# A nanobody against a Streptomyces resolvase/invertase-type recombinase domain

The surface this nanobody covers is a short strand and the loop leading into it, with exposed hydrophobic side chains and a largely acidic rim of helices and loops. It belongs to a resolvase/invertase-type recombinase catalytic domain-containing protein from Streptomyces.

Target sequence: MVTDTPTAYGYIRVRAEVGDDELRLVESELGKYAEAHGLELVHILYEDGPGISPDRLVRRLLRDDVHHVIVPSLQQVTEHRLIGGLLEAAIEREAGAALHEASALSGPVSSL

Starting nanobody: EVQLVESGGGLVQAGGSLRLSCVASGIIVSKRAMAWYRQPPGNERDWVATIGRRKILYADSVKGRFTVSRDNAKNTLYLQMNSLEPEDTATYYCWDFRNAIWGQGTLVTVSS

Numbering runs sequentially along each chain, without an antibody scheme. The binder's CDR3 lies over target residues Leu41 to Ile44 and reaches the helical Glu27 and Glu35, while CDR1 and CDR2 meet target Glu40 and Val42.

All structures, and all verdicts on whether binding rises, falls or holds, are computed rather than measured. Each trial makes one binder mutation in the baseline, the best design so far, which stays unchanged unless a mutation is carried forward.

## Trial 1: lysine in place of Gly52

With lysine here, predicted binding is far weaker. Gly52 in CDR2 only grazes target Glu40, and the variant cannot be placed reliably on the target. A long side chain may not fit, or the loop may need glycine's backbone freedom.

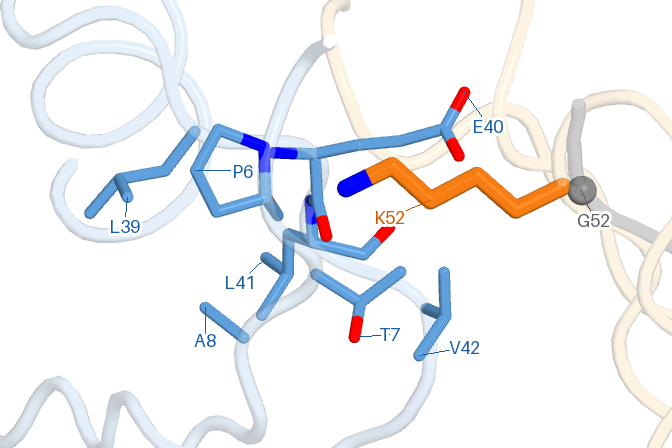
Lysine (orange) in place of Gly52 (gray), overlaid on the baseline pose, with target residues including Glu40 and Val42 in blue. Here and below, any dashes link polar atoms that lie close in one sampled model; the text counts only contacts that most of the models share.

## Trial 2: isoleucine in place of Phe97

The isoleucine variant ranks far lower. Phe97 in CDR3 rests against target Leu41, Val42, His43 and Ile44, whereas the variant has no dependable pose. Isoleucine is also hydrophobic, but its branched shape probably cannot stand in for a flat ring.

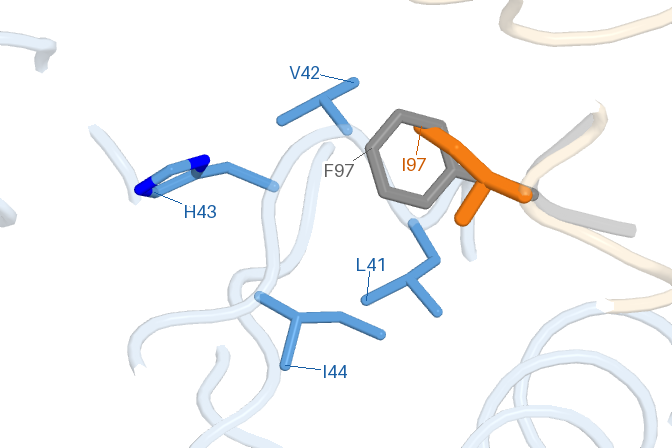
Isoleucine in place of Phe97, with target Leu41 to Ile44.

## Trial 3: phenylalanine in place of Arg98

Predicted affinity is about the same. Arg98 in CDR3 lies against target Glu35 and forms a salt bridge with it. Phenylalanine gives up the bridge but touches both Glu35 and target Lys32, suggesting that the charge is dispensable.

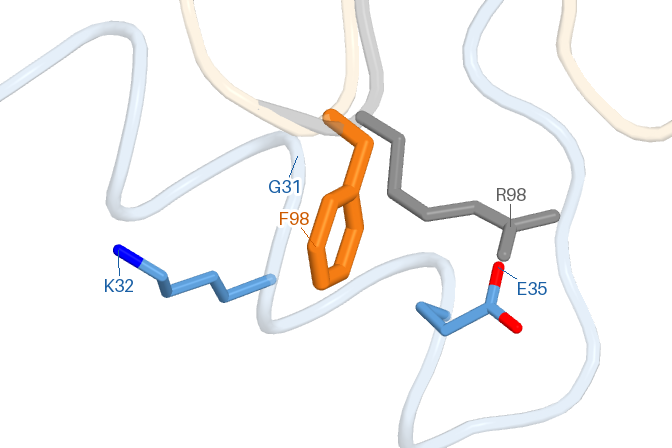
Phenylalanine in place of Arg98, with target Gly31, Lys32 and Glu35.

## Trial 4: tyrosine in place of Phe97

Tyrosine comes out roughly level in the prediction. Its ring keeps the contacts from target Leu41 to Ile44, and the residue adds a hydrogen bond to the Val42 backbone. Binder Arg54 also gains one to the backbone of target Thr5. These bonds bring no clear benefit, perhaps because they merely replace bonds to water.

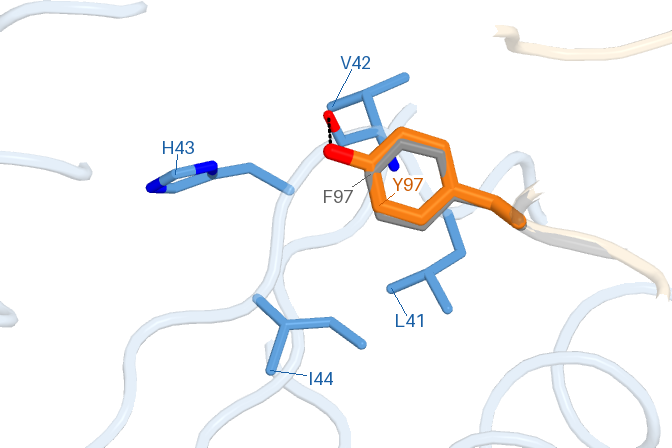
Tyrosine in place of Phe97, with target Leu41 to Ile44.

## Trial 5: threonine in place of Asn99

This variant ranks alongside the baseline. Asn99 in CDR3 only brushes target Ser28, and threonine makes no lasting contact, so the position seems peripheral. Elsewhere, binder Lys55 gains a hydrogen bond to the backbone of target Asp65, while binder Trp95 and Phe97 lose touch with target Arg24 and Ile44, respectively.

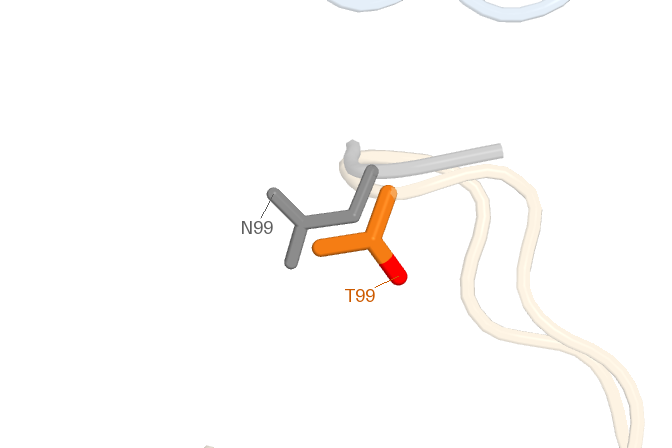
Threonine in place of Asn99, with no target residue near enough to draw.

## Trial 6: leucine in place of Phe97

Leucine underperforms by a wide margin in silico. Without the ring that spans target Leu41 to Ile44, no convincing binding arrangement emerges. Taken with isoleucine and tyrosine, this points to a need for an aromatic side chain.

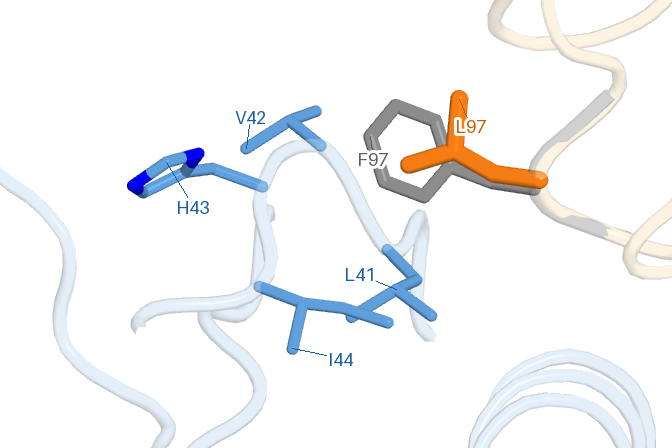
Leucine in place of Phe97, with target Leu41 to Ile44.

## Trial 7: asparagine in place of Leu57

Predicted affinity decreases sharply. Leu57 in CDR2 sits against target Val42 and Asp64, and with asparagine the binder's placement becomes uncertain. A polar amide, though similar in size, is probably a poor cover for the nonpolar valine.

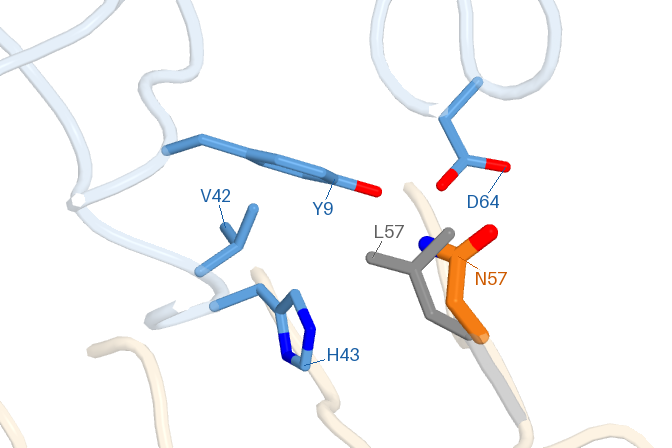
Asparagine in place of Leu57, overlaid on the baseline pose, with target Tyr9, Val42, His43 and Asp64.

## Trial 8: leucine in place of Ala100

The leucine variant comes out far behind in the prediction. Ala100 in CDR3 fits against target Glu27 and Ser28, but the variant finds no reliable pose. The helix face may leave room for little more than a methyl group.

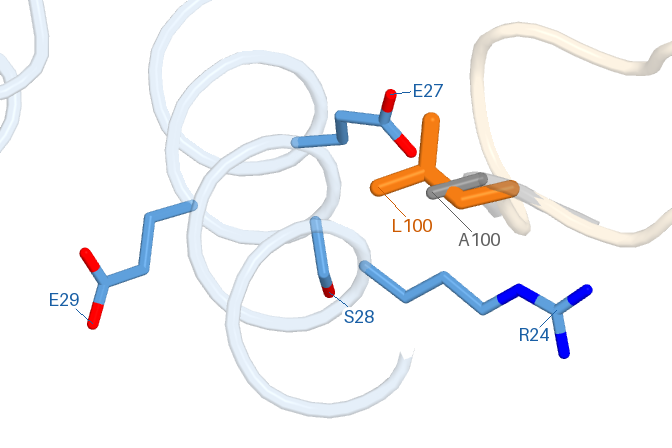
Leucine in place of Ala100, with target Arg24, Glu27, Ser28 and Glu29.

## Trial 9: glutamine in place of Arg98

Predicted binding is stronger, and Gln98 is carried forward. Glutamine stays against target Glu35 and exchanges the salt bridge for a hydrogen bond. Since uncharged phenylalanine brings no gain, removing the charge seems insufficient by itself. The advantage may lie in keeping a polar bond with a shorter, neutral side chain.

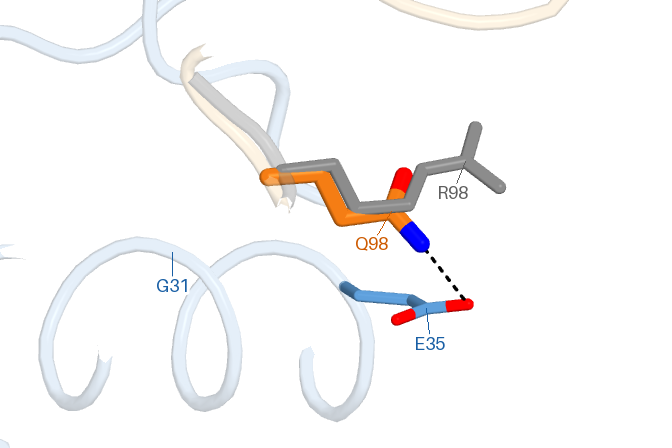
Glutamine in place of Arg98, with target Gly31 and Glu35.

## Trial 10: asparagine in place of Leu57

Repeated on the Gln98 baseline, this mutation again ranks far lower. Leucine's contacts with target Val42 and Asp64 give way to an uncertain placement, so the apparent need for a nonpolar side chain here persists.

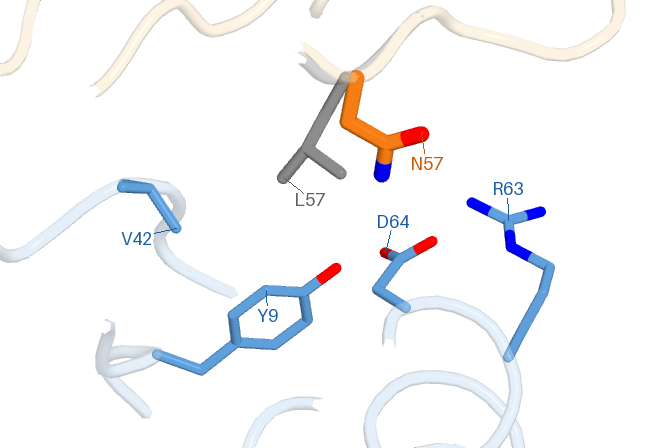
Asparagine in place of Leu57, overlaid on the baseline pose, with target Tyr9, Val42, Arg63 and Asp64.

## Trial 11: lysine in place of Thr50

Lysine makes predicted binding much weaker. Thr50 in CDR2 touches target Val42 and hydrogen-bonds to its backbone, while the variant cannot be positioned with confidence. Lysine is probably too long to reproduce that bond, and it may bury a charge.

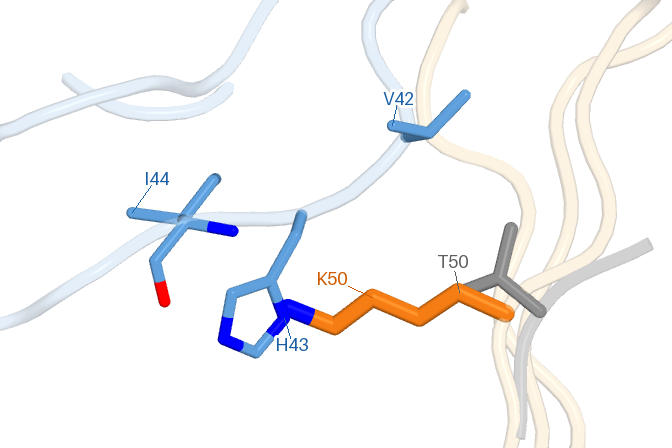
Lysine in place of Thr50, overlaid on the baseline pose, with target Val42, His43 and Ile44.

## Trial 12: tyrosine in place of Trp95

The tyrosine variant underperforms in silico. Trp95 in CDR3 leans on target Arg24 and Glu27, whereas tyrosine only skims target Glu27 and Ile44. The smaller ring seems to fill this space less completely.

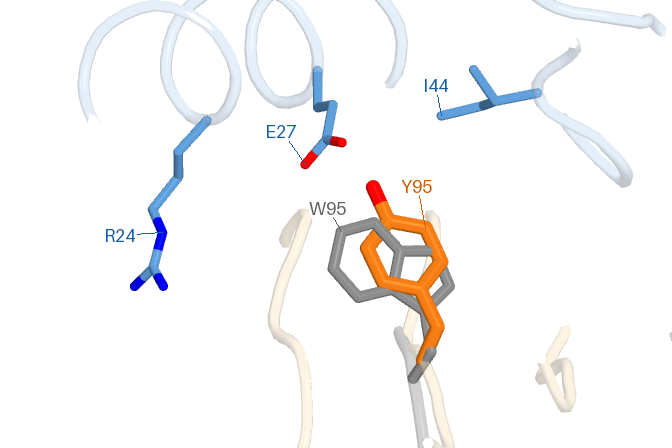
Tyrosine in place of Trp95, with target Arg24, Glu27 and Ile44.

## Trial 13: isoleucine in place of Phe97

On the Gln98 baseline, isoleucine again greatly decreases predicted affinity. This time there is a pose to inspect: isoleucine reaches target Leu41 and Val42 but loses His43 and Ile44. Binder Gln98 also loses its hydrogen bond to target Glu35, and binder Ala100 its contact with target Ser28. Binder Arg45 no longer sits near the like-charged target Arg24, but any relief appears too small to compensate.

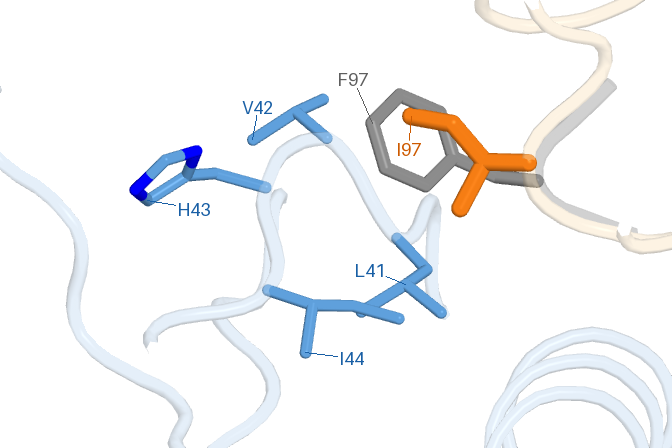
Isoleucine in place of Phe97, with target Leu41 to Ile44.

## Trial 14: histidine in place of Ala33

Histidine falls far behind in the prediction. Ala33 in CDR1 nestles against target Glu40 and Val42, and the variant yields no trustworthy pose. An imidazole ring probably crowds this close approach.

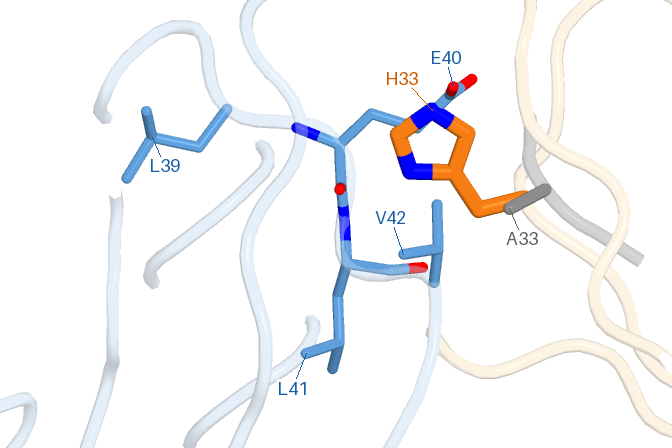
Histidine in place of Ala33, overlaid on the baseline pose, with target Leu39 to Val42.

## Trial 15: glutamine in place of Arg53

Predicted binding is essentially unchanged. Arg53 in CDR2 hydrogen-bonds to target Thr5 and holds target Glu40 through packing, a salt bridge and a bond from its own backbone. Glutamine loses Thr5 and trades the bridge for a hydrogen bond, keeping the rest. Binder Ala33 gains a backbone hydrogen bond to Glu40 and binder Leu57 meets target Tyr9, which may offset the losses.

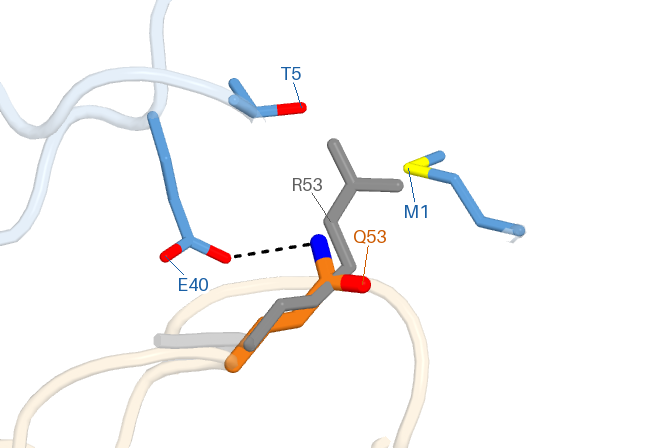
Glutamine in place of Arg53, with target Met1, Thr5 and Glu40.

## Trial 16: serine in place of Arg54

Serine outperforms the baseline in silico and is carried forward with Gln98. Arg54 in CDR2 touches target Asp4, forms a salt bridge with it and hydrogen-bonds to the backbone of target Thr5. Serine keeps only the packing against Asp4, so the contacts do not explain the gain. One possibility is that immobilizing a long arginine costs more than its bonds return.

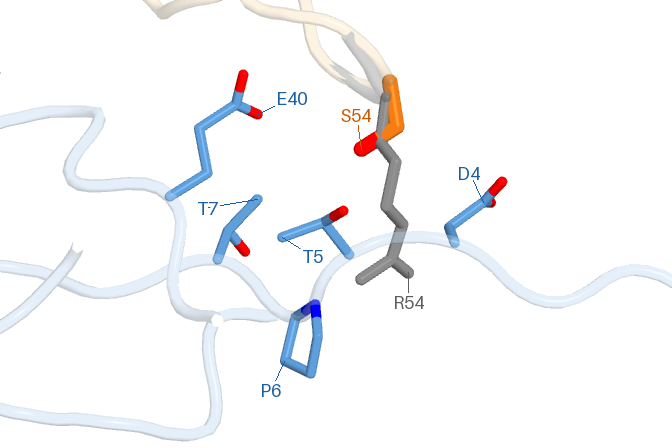
Serine in place of Arg54, with target Asp4 to Thr7 and Glu40.

## Trial 17: proline in place of Phe97

The proline variant ranks far lower. Of the ring's contacts from target Leu41 to Ile44, only Leu41 remains, and the binder shifts. Binder Tyr37 now hydrogen-bonds to the backbone of target Ile44, and binder Trp95 moves from target Glu27 to Ile44. Binder Ser54 leaves target Asp4, and binder Gln98 loses its bond to target Glu35. Besides removing the aromatic surface, proline may distort CDR3.

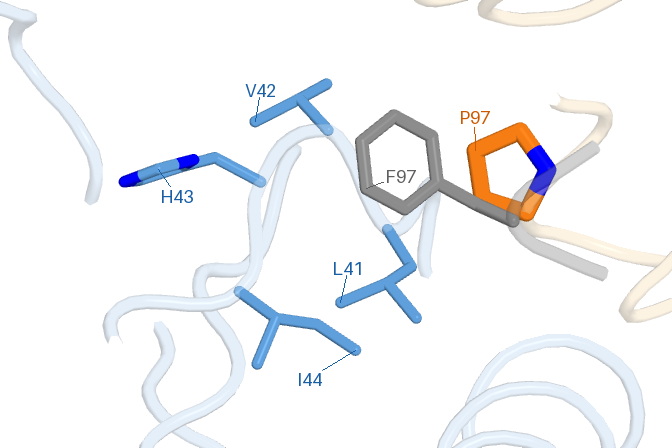
Proline in place of Phe97, with target Leu41 to Ile44.

## The final design: glutamine in place of Arg98, serine in place of Arg54

The best design overall carries these two mutations. It ranks far higher than the starting nanobody, and its interface is predicted with moderate confidence.

Final sequence: EVQLVESGGGLVQAGGSLRLSCVASGIIVSKRAMAWYRQPPGNERDWVATIGRSKILYADSVKGRFTVSRDNAKNTLYLQMNSLEPEDTATYYCWDFQNAIWGQGTLVTVSS

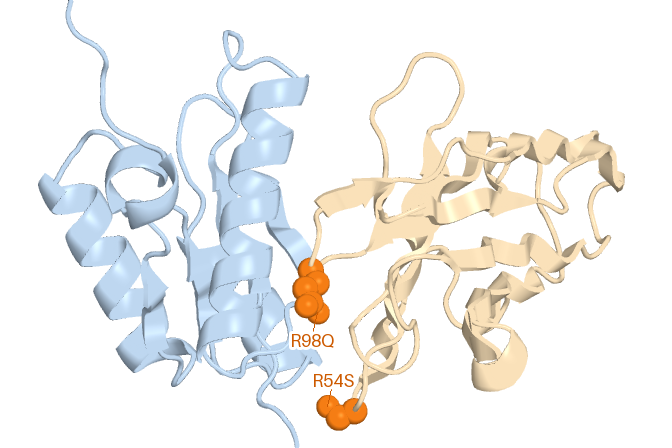
The whole final complex, with the target pale blue, the binder pale orange, and binder Gln98 and Ser54 as orange spheres.

## What this target wants from a binder

The predictions favor a close fit around target Leu41 to Ile44. Binder position 97 calls for an aromatic ring, either phenylalanine or tyrosine. Nonpolar Leu57 and short, hydrogen-bonding Thr50 help the binder cover target Val42, and at binder position 95 tryptophan is preferred to tyrosine against target Glu27.

At the acidic rim, opposite charge is not automatically rewarded. The predictions favor neutral, polar side chains at binder positions 98 and 54: glutamine beside target Glu35 and serine beside target Asp4. Binder positions 53 and 99 tolerate the polar replacements tried.

The predictions argue against isoleucine, leucine or proline at binder position 97, a polar amide at 57, lysine at 50, and bulky replacements for the binder's small Ala33, Gly52 and Ala100.